# A Minibinder for a Bacterial HEPN Domain

The surface covered by this binder was a largely helical face of a bacterial HEPN domain-containing protein, where leucines and aromatic rings lay among charged side chains. The 66-residue minibinder rested on it with its second and third helices. Nobody measured binding here: every structure and outcome was a computational prediction.

Target sequence: MNKTELEQLAEIRLKEAEILLKANCHHGAYYLAGYALEFTLKACIAKQIKAFDFPDKKLANDSYTHDLTKLFITAGLKQELTEHEKQNEDFKLNWAVASKWSEESRYENSIGEQEANNLYNAITDNSSGILPWLKKYL

Starting binder sequence: QMTLSEFIEEAIERLENGEFDEFDFLSLIEEIVKNPDFTPEEADYVVGALADVYMEVEFKRFFFEQ

Each design made swaps in the binder, starting from the best design so far, and was compared with it.

## Design 1

We begin with phenylalanine 59 to tyrosine and phenylalanine 63 to tyrosine. Both rings had rested against the target's Tyr64. Predicted affinity was essentially unaltered.

Binder Tyr59 hydrogen-bonded to target Glu38, Lys42 and His66, and binder Tyr63 to target Lys42 and the Ser63 backbone. Binder Asp52, however, lost its bond to target Tyr31. The new bonds may only have replaced bonds to water.

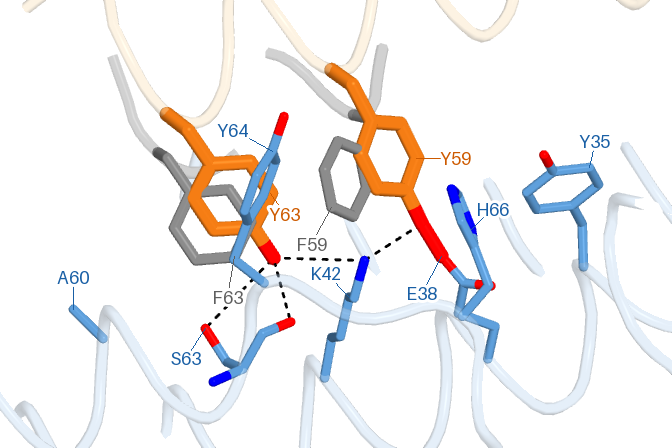
Phenylalanines 59 and 63 to tyrosine near target Glu38, Lys42, Tyr64 and His66, with old side chains gray, new ones orange and target residues blue. Only one of the repeated predictions is pictured each time, with dashes for its possible hydrogen bonds; the discussion ignores those that don't recur across predictions.

## Design 2

Next came glutamate 30 to aspartate and aspartate 44 to serine. The glutamate had touched target Ile19. The aspartate had packed against target Cys25 and His27 and hydrogen-bonded to the backbone of His26, His27 and Gly28. Were the binder to take these swaps, the predicted result would be a large loss of binding.

Binder Asp30 made no lasting contact, and Ser44 bonded to the target backbone at Cys25, His26 and Gly28. A target helix began there, and its exposed amides probably suited a negative charge better than a hydroxyl, though either swap could have contributed.

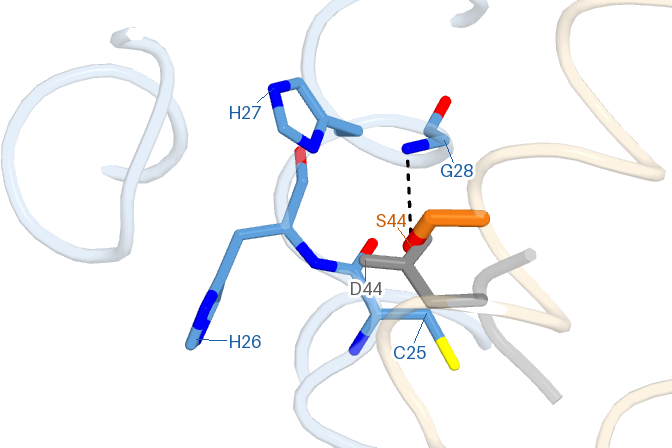
Aspartate 44 to serine beside target Cys25, His26, His27 and Gly28.

## Design 3

Here the swaps were isoleucine 29 to valine, where the isoleucine had contacted target Glu16 and Leu20, and phenylalanine 62 to leucine, where the ring had met target Met1. The computed effect on binding was neutral.

Binder Val29 kept Leu20, Leu62 turned to target Glu5 and Leu9, and binder Glu22 came near the like-charged Glu5. Smaller hydrophobic side chains apparently sufficed.

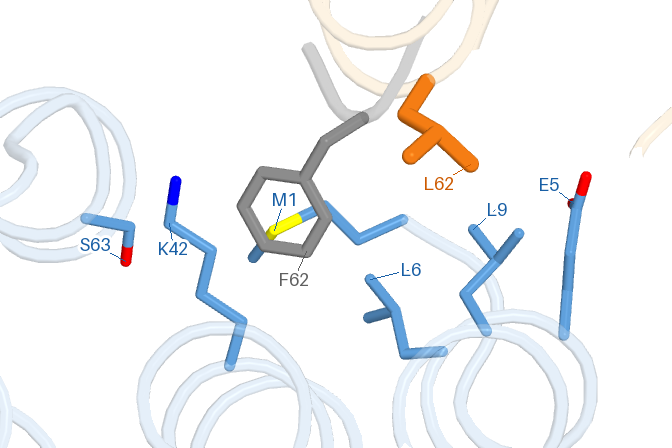
Phenylalanine 62 to leucine near target Met1, Glu5 and Leu9.

## Design 4

This design combined phenylalanine 23 to leucine with isoleucine 29 to arginine. The ring had lain on target Ile12, the isoleucine on Glu16 and Leu20. Predicted affinity was far lower than for the best design so far.

The binder could not be placed reliably, so new contacts were unknown. A long, charged arginine may have fitted poorly against target Leu20, but the lost ring could also have mattered.

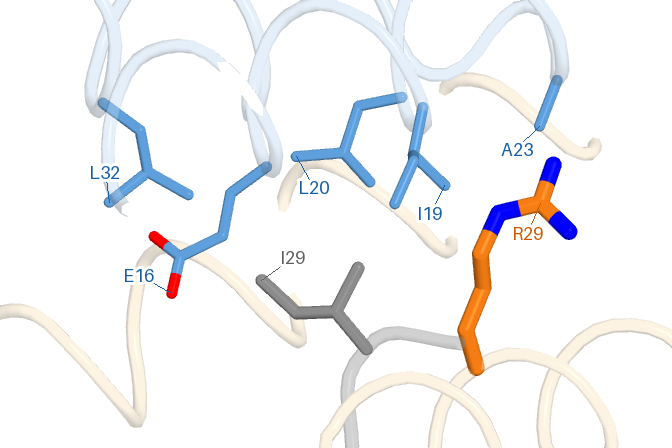
Isoleucine 29 to arginine, overlaid on the earlier pose, near target Glu16 and Leu20.

## Design 5

In the third helix came valine 47 to leucine and alanine 51 to isoleucine. The old residues had touched target Leu20 and Tyr31, respectively. Judged against the best design so far, the modelled hold was much looser.

Binder Leu47 additionally reached target Cys25, and Ile51 reached Leu32, but binder Phe25 lost target Glu16 and Leu32. The added bulk probably crowded a snug part of the interface.

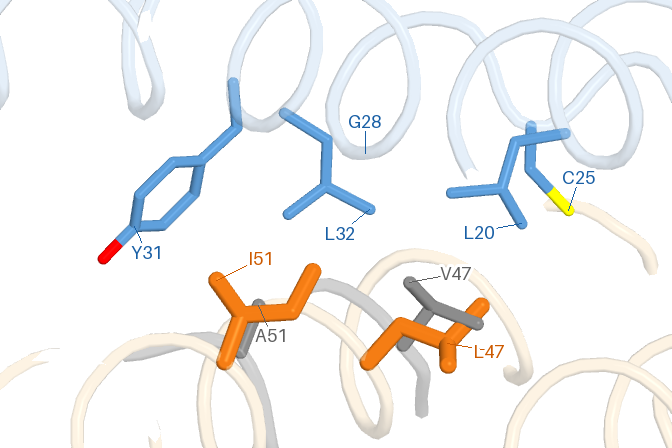
Valine 47 to leucine and alanine 51 to isoleucine among target Leu20, Cys25, Tyr31 and Leu32.

## Design 6

Then came phenylalanine 59 to histidine and glutamate 65 to lysine. The ring had leaned on target Tyr64, and the glutamate had sat near the like-charged target Glu5. According to the model, recognition probably remained intact.

Binder His59 packed against target Tyr64 and His66, while Lys65 only grazed Met1 and Glu5. The repulsion at this loop position had presumably cost little.

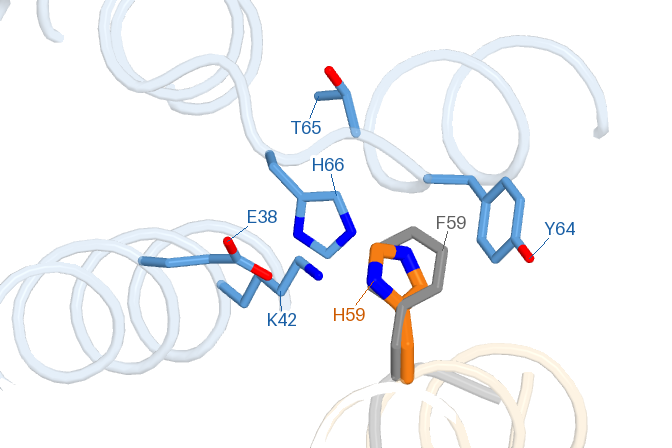
Phenylalanine 59 to histidine near target Tyr64 and His66.

## Design 7

The swaps were phenylalanine 62 to tryptophan and phenylalanine 63 to tyrosine, replacing rings that had touched target Met1 and Tyr64, respectively. Predicted affinity stayed in the same class.

Binder Trp62 spread over target Leu6, Lys42, Ile45 and Ser63, and binder Tyr63 met target Ala60 and Tyr64. This end of the helix seemed to have room for different rings without rewarding size.

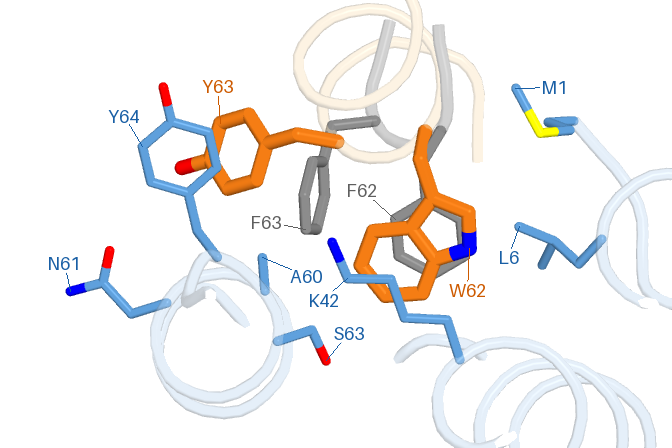
Phenylalanine 62 to tryptophan and phenylalanine 63 to tyrosine near target Met1, Leu6, Lys42 and Tyr64.

## Design 8

Leucine 26 to methionine came with aspartate 44 to asparagine. The leucine had lain along target Lys15 and Glu16, and the aspartate had held the backbone from His26 to Gly28. With these swaps, the binder would be expected to lose binding.

Binder Met26 added target Ile19 and a backbone hydrogen bond with Glu16. Asn44 kept its backbone bond only to target Gly28, and binder Pro40 left target Asn24. Asparagine resembles aspartate in shape, so the missing charge was a plausible cause.

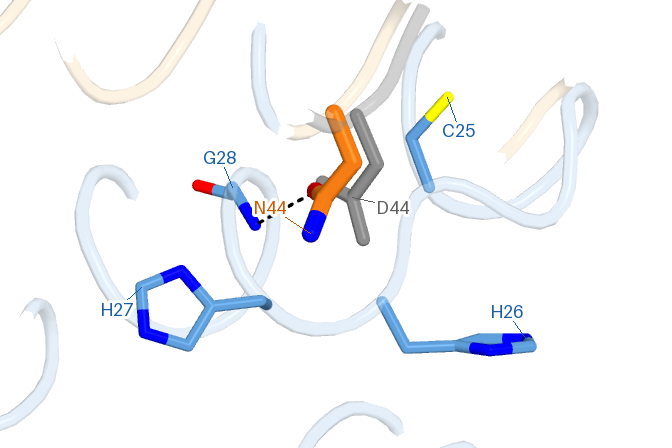
Aspartate 44 to asparagine beside target Cys25, His26, His27 and Gly28.

## Design 9

Now consider proline 40 to glutamate and alanine 51 to leucine. The proline had touched target Asn24, the alanine Tyr31. The computed effect was strongly unfavorable for binding.

Binder Glu40 hydrogen-bonded to Asn24, and Leu51 reached target Leu32. Yet binder Phe25 lost Leu32, and Asp44 lost the target's His26 backbone. As in design 5, bulk at position 51 may have displaced its neighbors, although neither design isolated it.

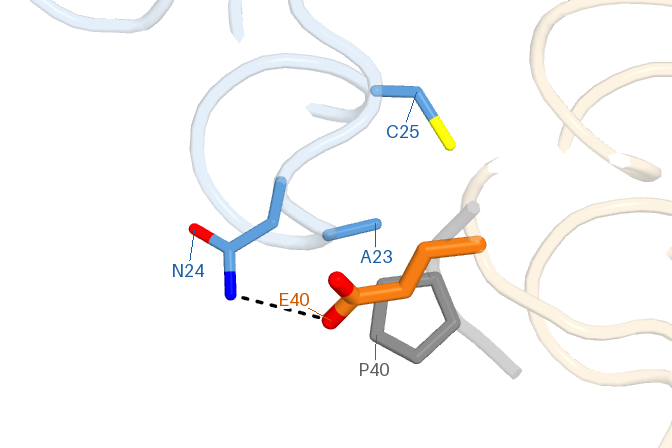
Proline 40 to glutamate near target Ala23, Asn24 and Cys25.

## Design 10

This design made methionine 55 to aspartate and arginine 61 to isoleucine. The methionine had nestled among target Arg13, Tyr35 and Phe39, while the arginine had brushed Glu5. Predicted affinity was lower.

The binder shifted on the target. Its Asp55 hydrogen-bonded to Tyr35 and formed a salt bridge with target Arg106, and Ile61 found no stable partner. The polar bonds probably could not replace methionine's packing against the aromatic rings.

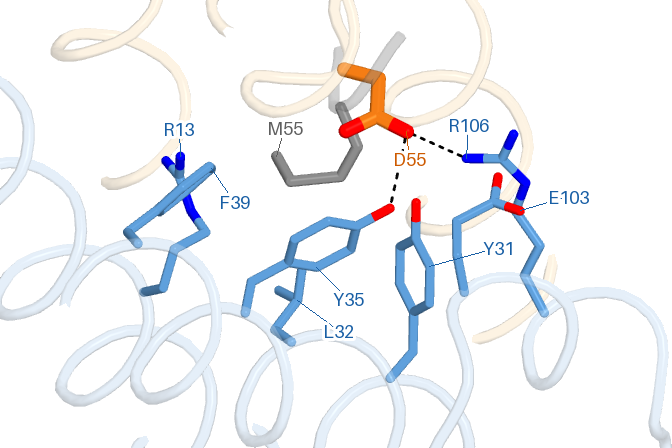
Methionine 55 to aspartate among target Arg13, Tyr35, Phe39 and Arg106.

## Design 11

Aspartate 44 to tryptophan was paired with phenylalanine 62 to glutamine. The aspartate had bonded to the target's His26 to Gly28 backbone, and the ring had touched Met1. The modelled grip was far looser than that of the best design so far.

No trustworthy binding arrangement emerged. Tryptophan is bulky and cannot accept hydrogen bonds as a carboxylate does, a likely explanation, though the glutamine may have contributed.

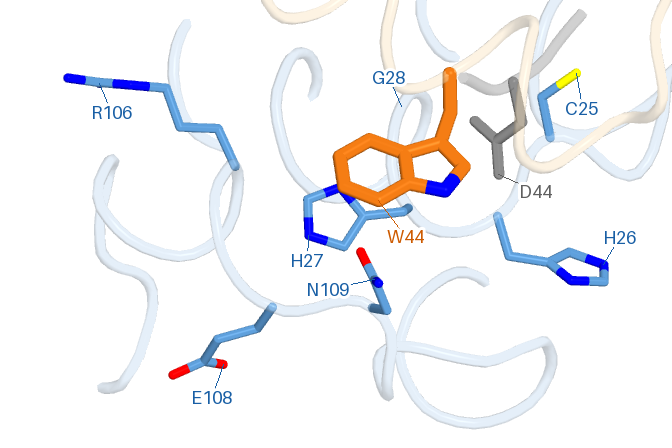
Aspartate 44 to tryptophan near target His26, His27, Gly28 and Arg106.

## Design 12

Next were leucine 26 to asparagine, over target Lys15 and Glu16, and aspartate 44 to valine, at the target's His26 to Gly28 backbone. In the model, these probably impaired recognition severely.

The binder's position was again uncertain. Valine's side chain offered the backbone amides no partner, and asparagine presumably packed less well than leucine.

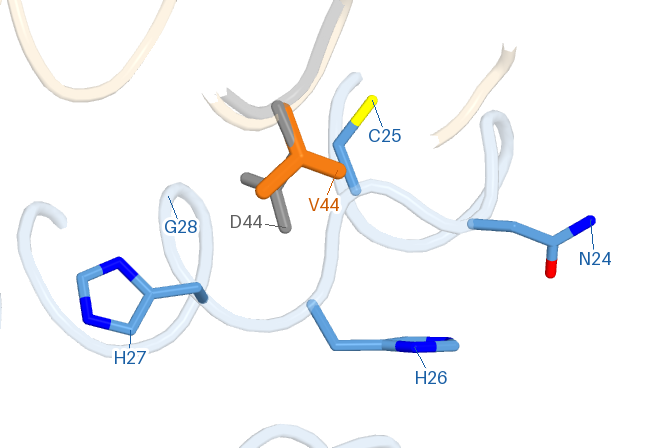
Aspartate 44 to valine, overlaid on the earlier pose, beside target His26, His27 and Gly28.

## Design 13

The swaps here were phenylalanine 25 to proline and glutamate 65 to phenylalanine. The ring had contacted target Glu16 and Leu32, and the glutamate had been near Glu5. Predicted affinity was badly compromised.

Binder Pro25 merely skimmed target Ile12, Arg13 and Glu16, and Phe65 made no consistent contact. Proline removed the ring's packing and may also have distorted the second helix.

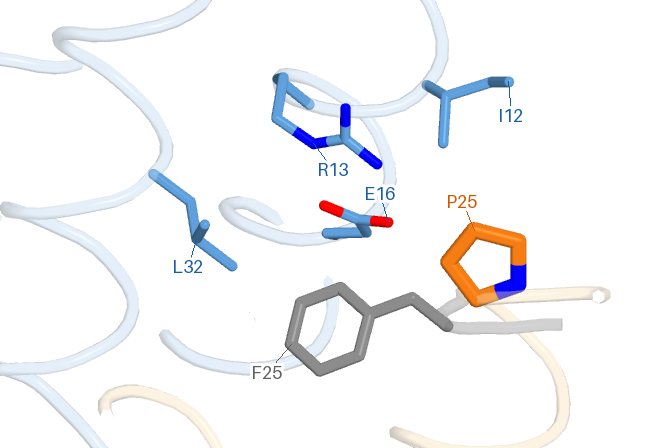
Phenylalanine 25 to proline near target Ile12, Arg13, Glu16 and Leu32.

## Design 14

Isoleucine 29 to tyrosine came with phenylalanine 63 to leucine. The isoleucine had met target Glu16 and Leu20, the ring Tyr64. A binder carrying both would be expected to lose much of its binding.

The model settled on no dependable placement. With valine tolerated at position 29, and arginine and tyrosine both in poorly scoring pairs, space there was probably limited. Losing the ring at 63 could also have hurt.

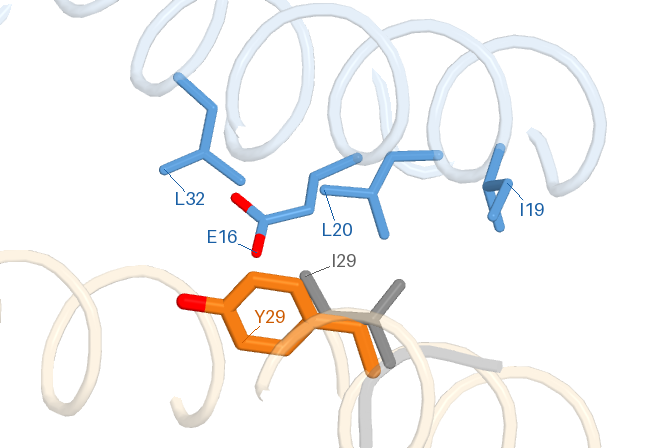
Isoleucine 29 to tyrosine among target Glu16, Ile19, Leu20 and Leu32.

## Design 15

This design made glutamate 58 to leucine and phenylalanine 63 to tyrosine. The glutamate had rested on target Leu9, the ring on Tyr64. The computed effect was favorable for binding, and this became the best design so far.

Binder Leu58 packed against target Leu9 and Phe39, and Tyr63 against target Phe54 and Tyr64. Binder Tyr54 packed with and hydrogen-bonded to target Arg13, and binder Phe59 gained target Tyr35, though binder Asp52 lost its bond to Tyr31. Tyr63 had appeared in neutral pairs before, so trading a charge for hydrophobic packing at 58 was the likelier, though unproven, cause.

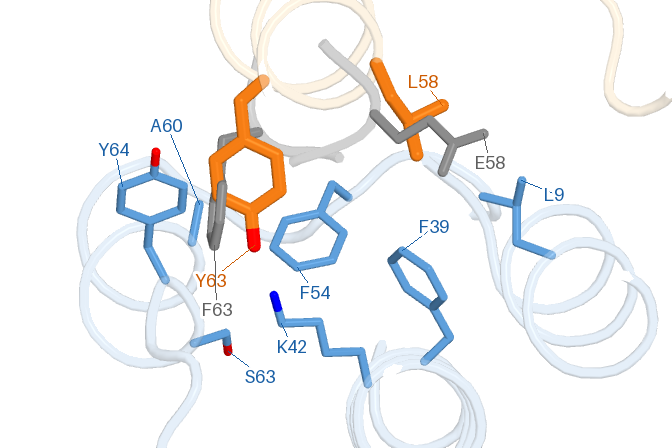
Glutamate 58 to leucine and phenylalanine 63 to tyrosine near target Leu9, Phe39, Phe54 and Tyr64.

## Design 16

On that background came glycine 48 to valine and phenylalanine 62 to leucine. The glycine had no persistent contact at this stage, and the ring touched target Met1. Predicted affinity was higher, and both swaps were carried forward.

Binder Val48 packed against target His27 and Arg106, Leu62 met Leu9, and binder Tyr63 gained a hydrogen bond to target Ser63. Valine may have filled a gap, although its contribution could not be separated from the leucine's.

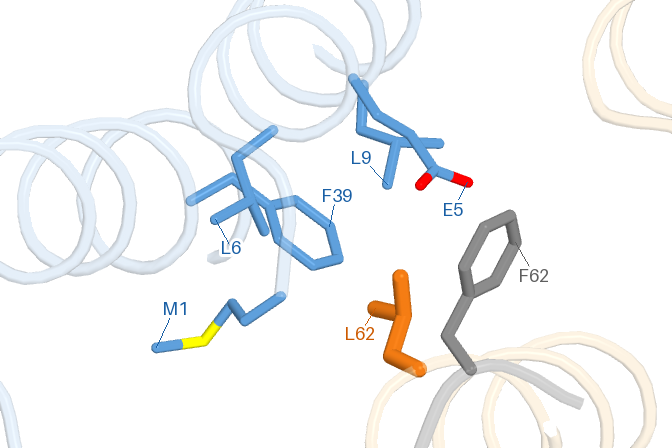
Phenylalanine 62 to leucine near target Met1, Leu6, Leu9 and Phe39.

## Design 17

Then came alanine 11 to asparagine, at a first-helix position not engaging the target, and leucine 58 to valine, against target Leu9 and Phe39. Judged against the best design so far, the modelled hold was firmer, so both were kept.

Binder Asn11 made no regular contact, and Val58 retained both partners. Binder Glu22 gained a salt bridge with target Arg13 while nearing the like-charged Glu16. Binder Ala51 reached target Leu32, and binder Tyr54 stopped packing against Arg13. The swapped residues' own contacts did not explain the gain.

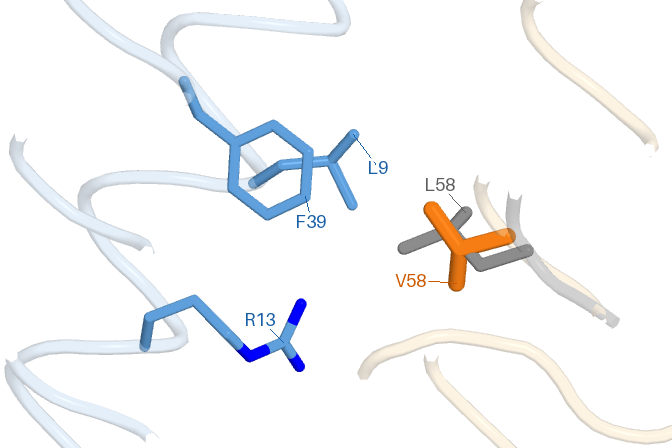
Leucine 58 to valine near target Leu9, Arg13 and Phe39.

## Design 18

These swaps were valine 47 to alanine, against target Leu20, and valine 58 to leucine, against Leu9 and Phe39. According to the model, recognition was probably unchanged, and neither was kept.

Binder Ala47 scarcely reached Leu20, and Leu58 held the same partners. Binder Ile29 and Val33 gained target Ile19, and binder Tyr54 packed on Arg13 again, while binder Glu22 lost its salt bridge and Met55 lost Phe39. These changes may have balanced out.

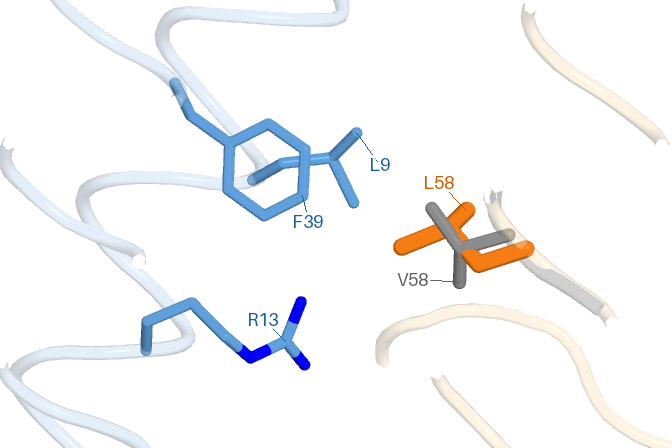
Valine 58 to leucine near target Leu9, Arg13 and Phe39.

## What this target wanted

The overall best was design 17, predicted to bind far better than the start, with a confidently modelled interface. It carried alanine 11 to asparagine, glycine 48 to valine, glutamate 58 to valine, phenylalanine 62 to leucine and phenylalanine 63 to tyrosine.

Final binder sequence: QMTLSEFIEENIERLENGEFDEFDFLSLIEEIVKNPDFTPEEADYVVVALADVYMEVVFKRLYFEQ

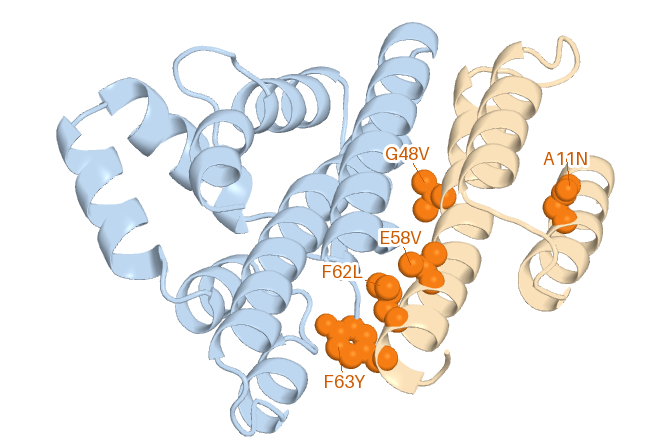
The whole final complex, with the target pale blue, the binder pale orange and side chains that differ from the start as orange spheres.

Because swaps came in pairs, the lessons for single positions were inferences. Most consistently, the predictions favored aspartate at binder position 44, facing the target's His26 to Gly28 backbone. Every design that replaced it fared worse.

They also favored fitted hydrophobic side chains along the binder's third helix: valine at 48 against target His27 and Arg106, alanine at 51 against Tyr31 and Leu32, methionine at 55 against Tyr35 and Phe39, and valine or leucine at 58 against Leu9 and Phe39. In the second helix, they favored keeping Phe25 and Leu26 along target Glu16, and isoleucine or valine at 29 against Leu20. Binder positions 59, 62 and 63 were more permissive, accepting various rings or, at 62, leucine.

The predictions argued against bulk at binder positions 29 and 51, proline at 25, and trading the hydrophobic packing at 55 for a charge.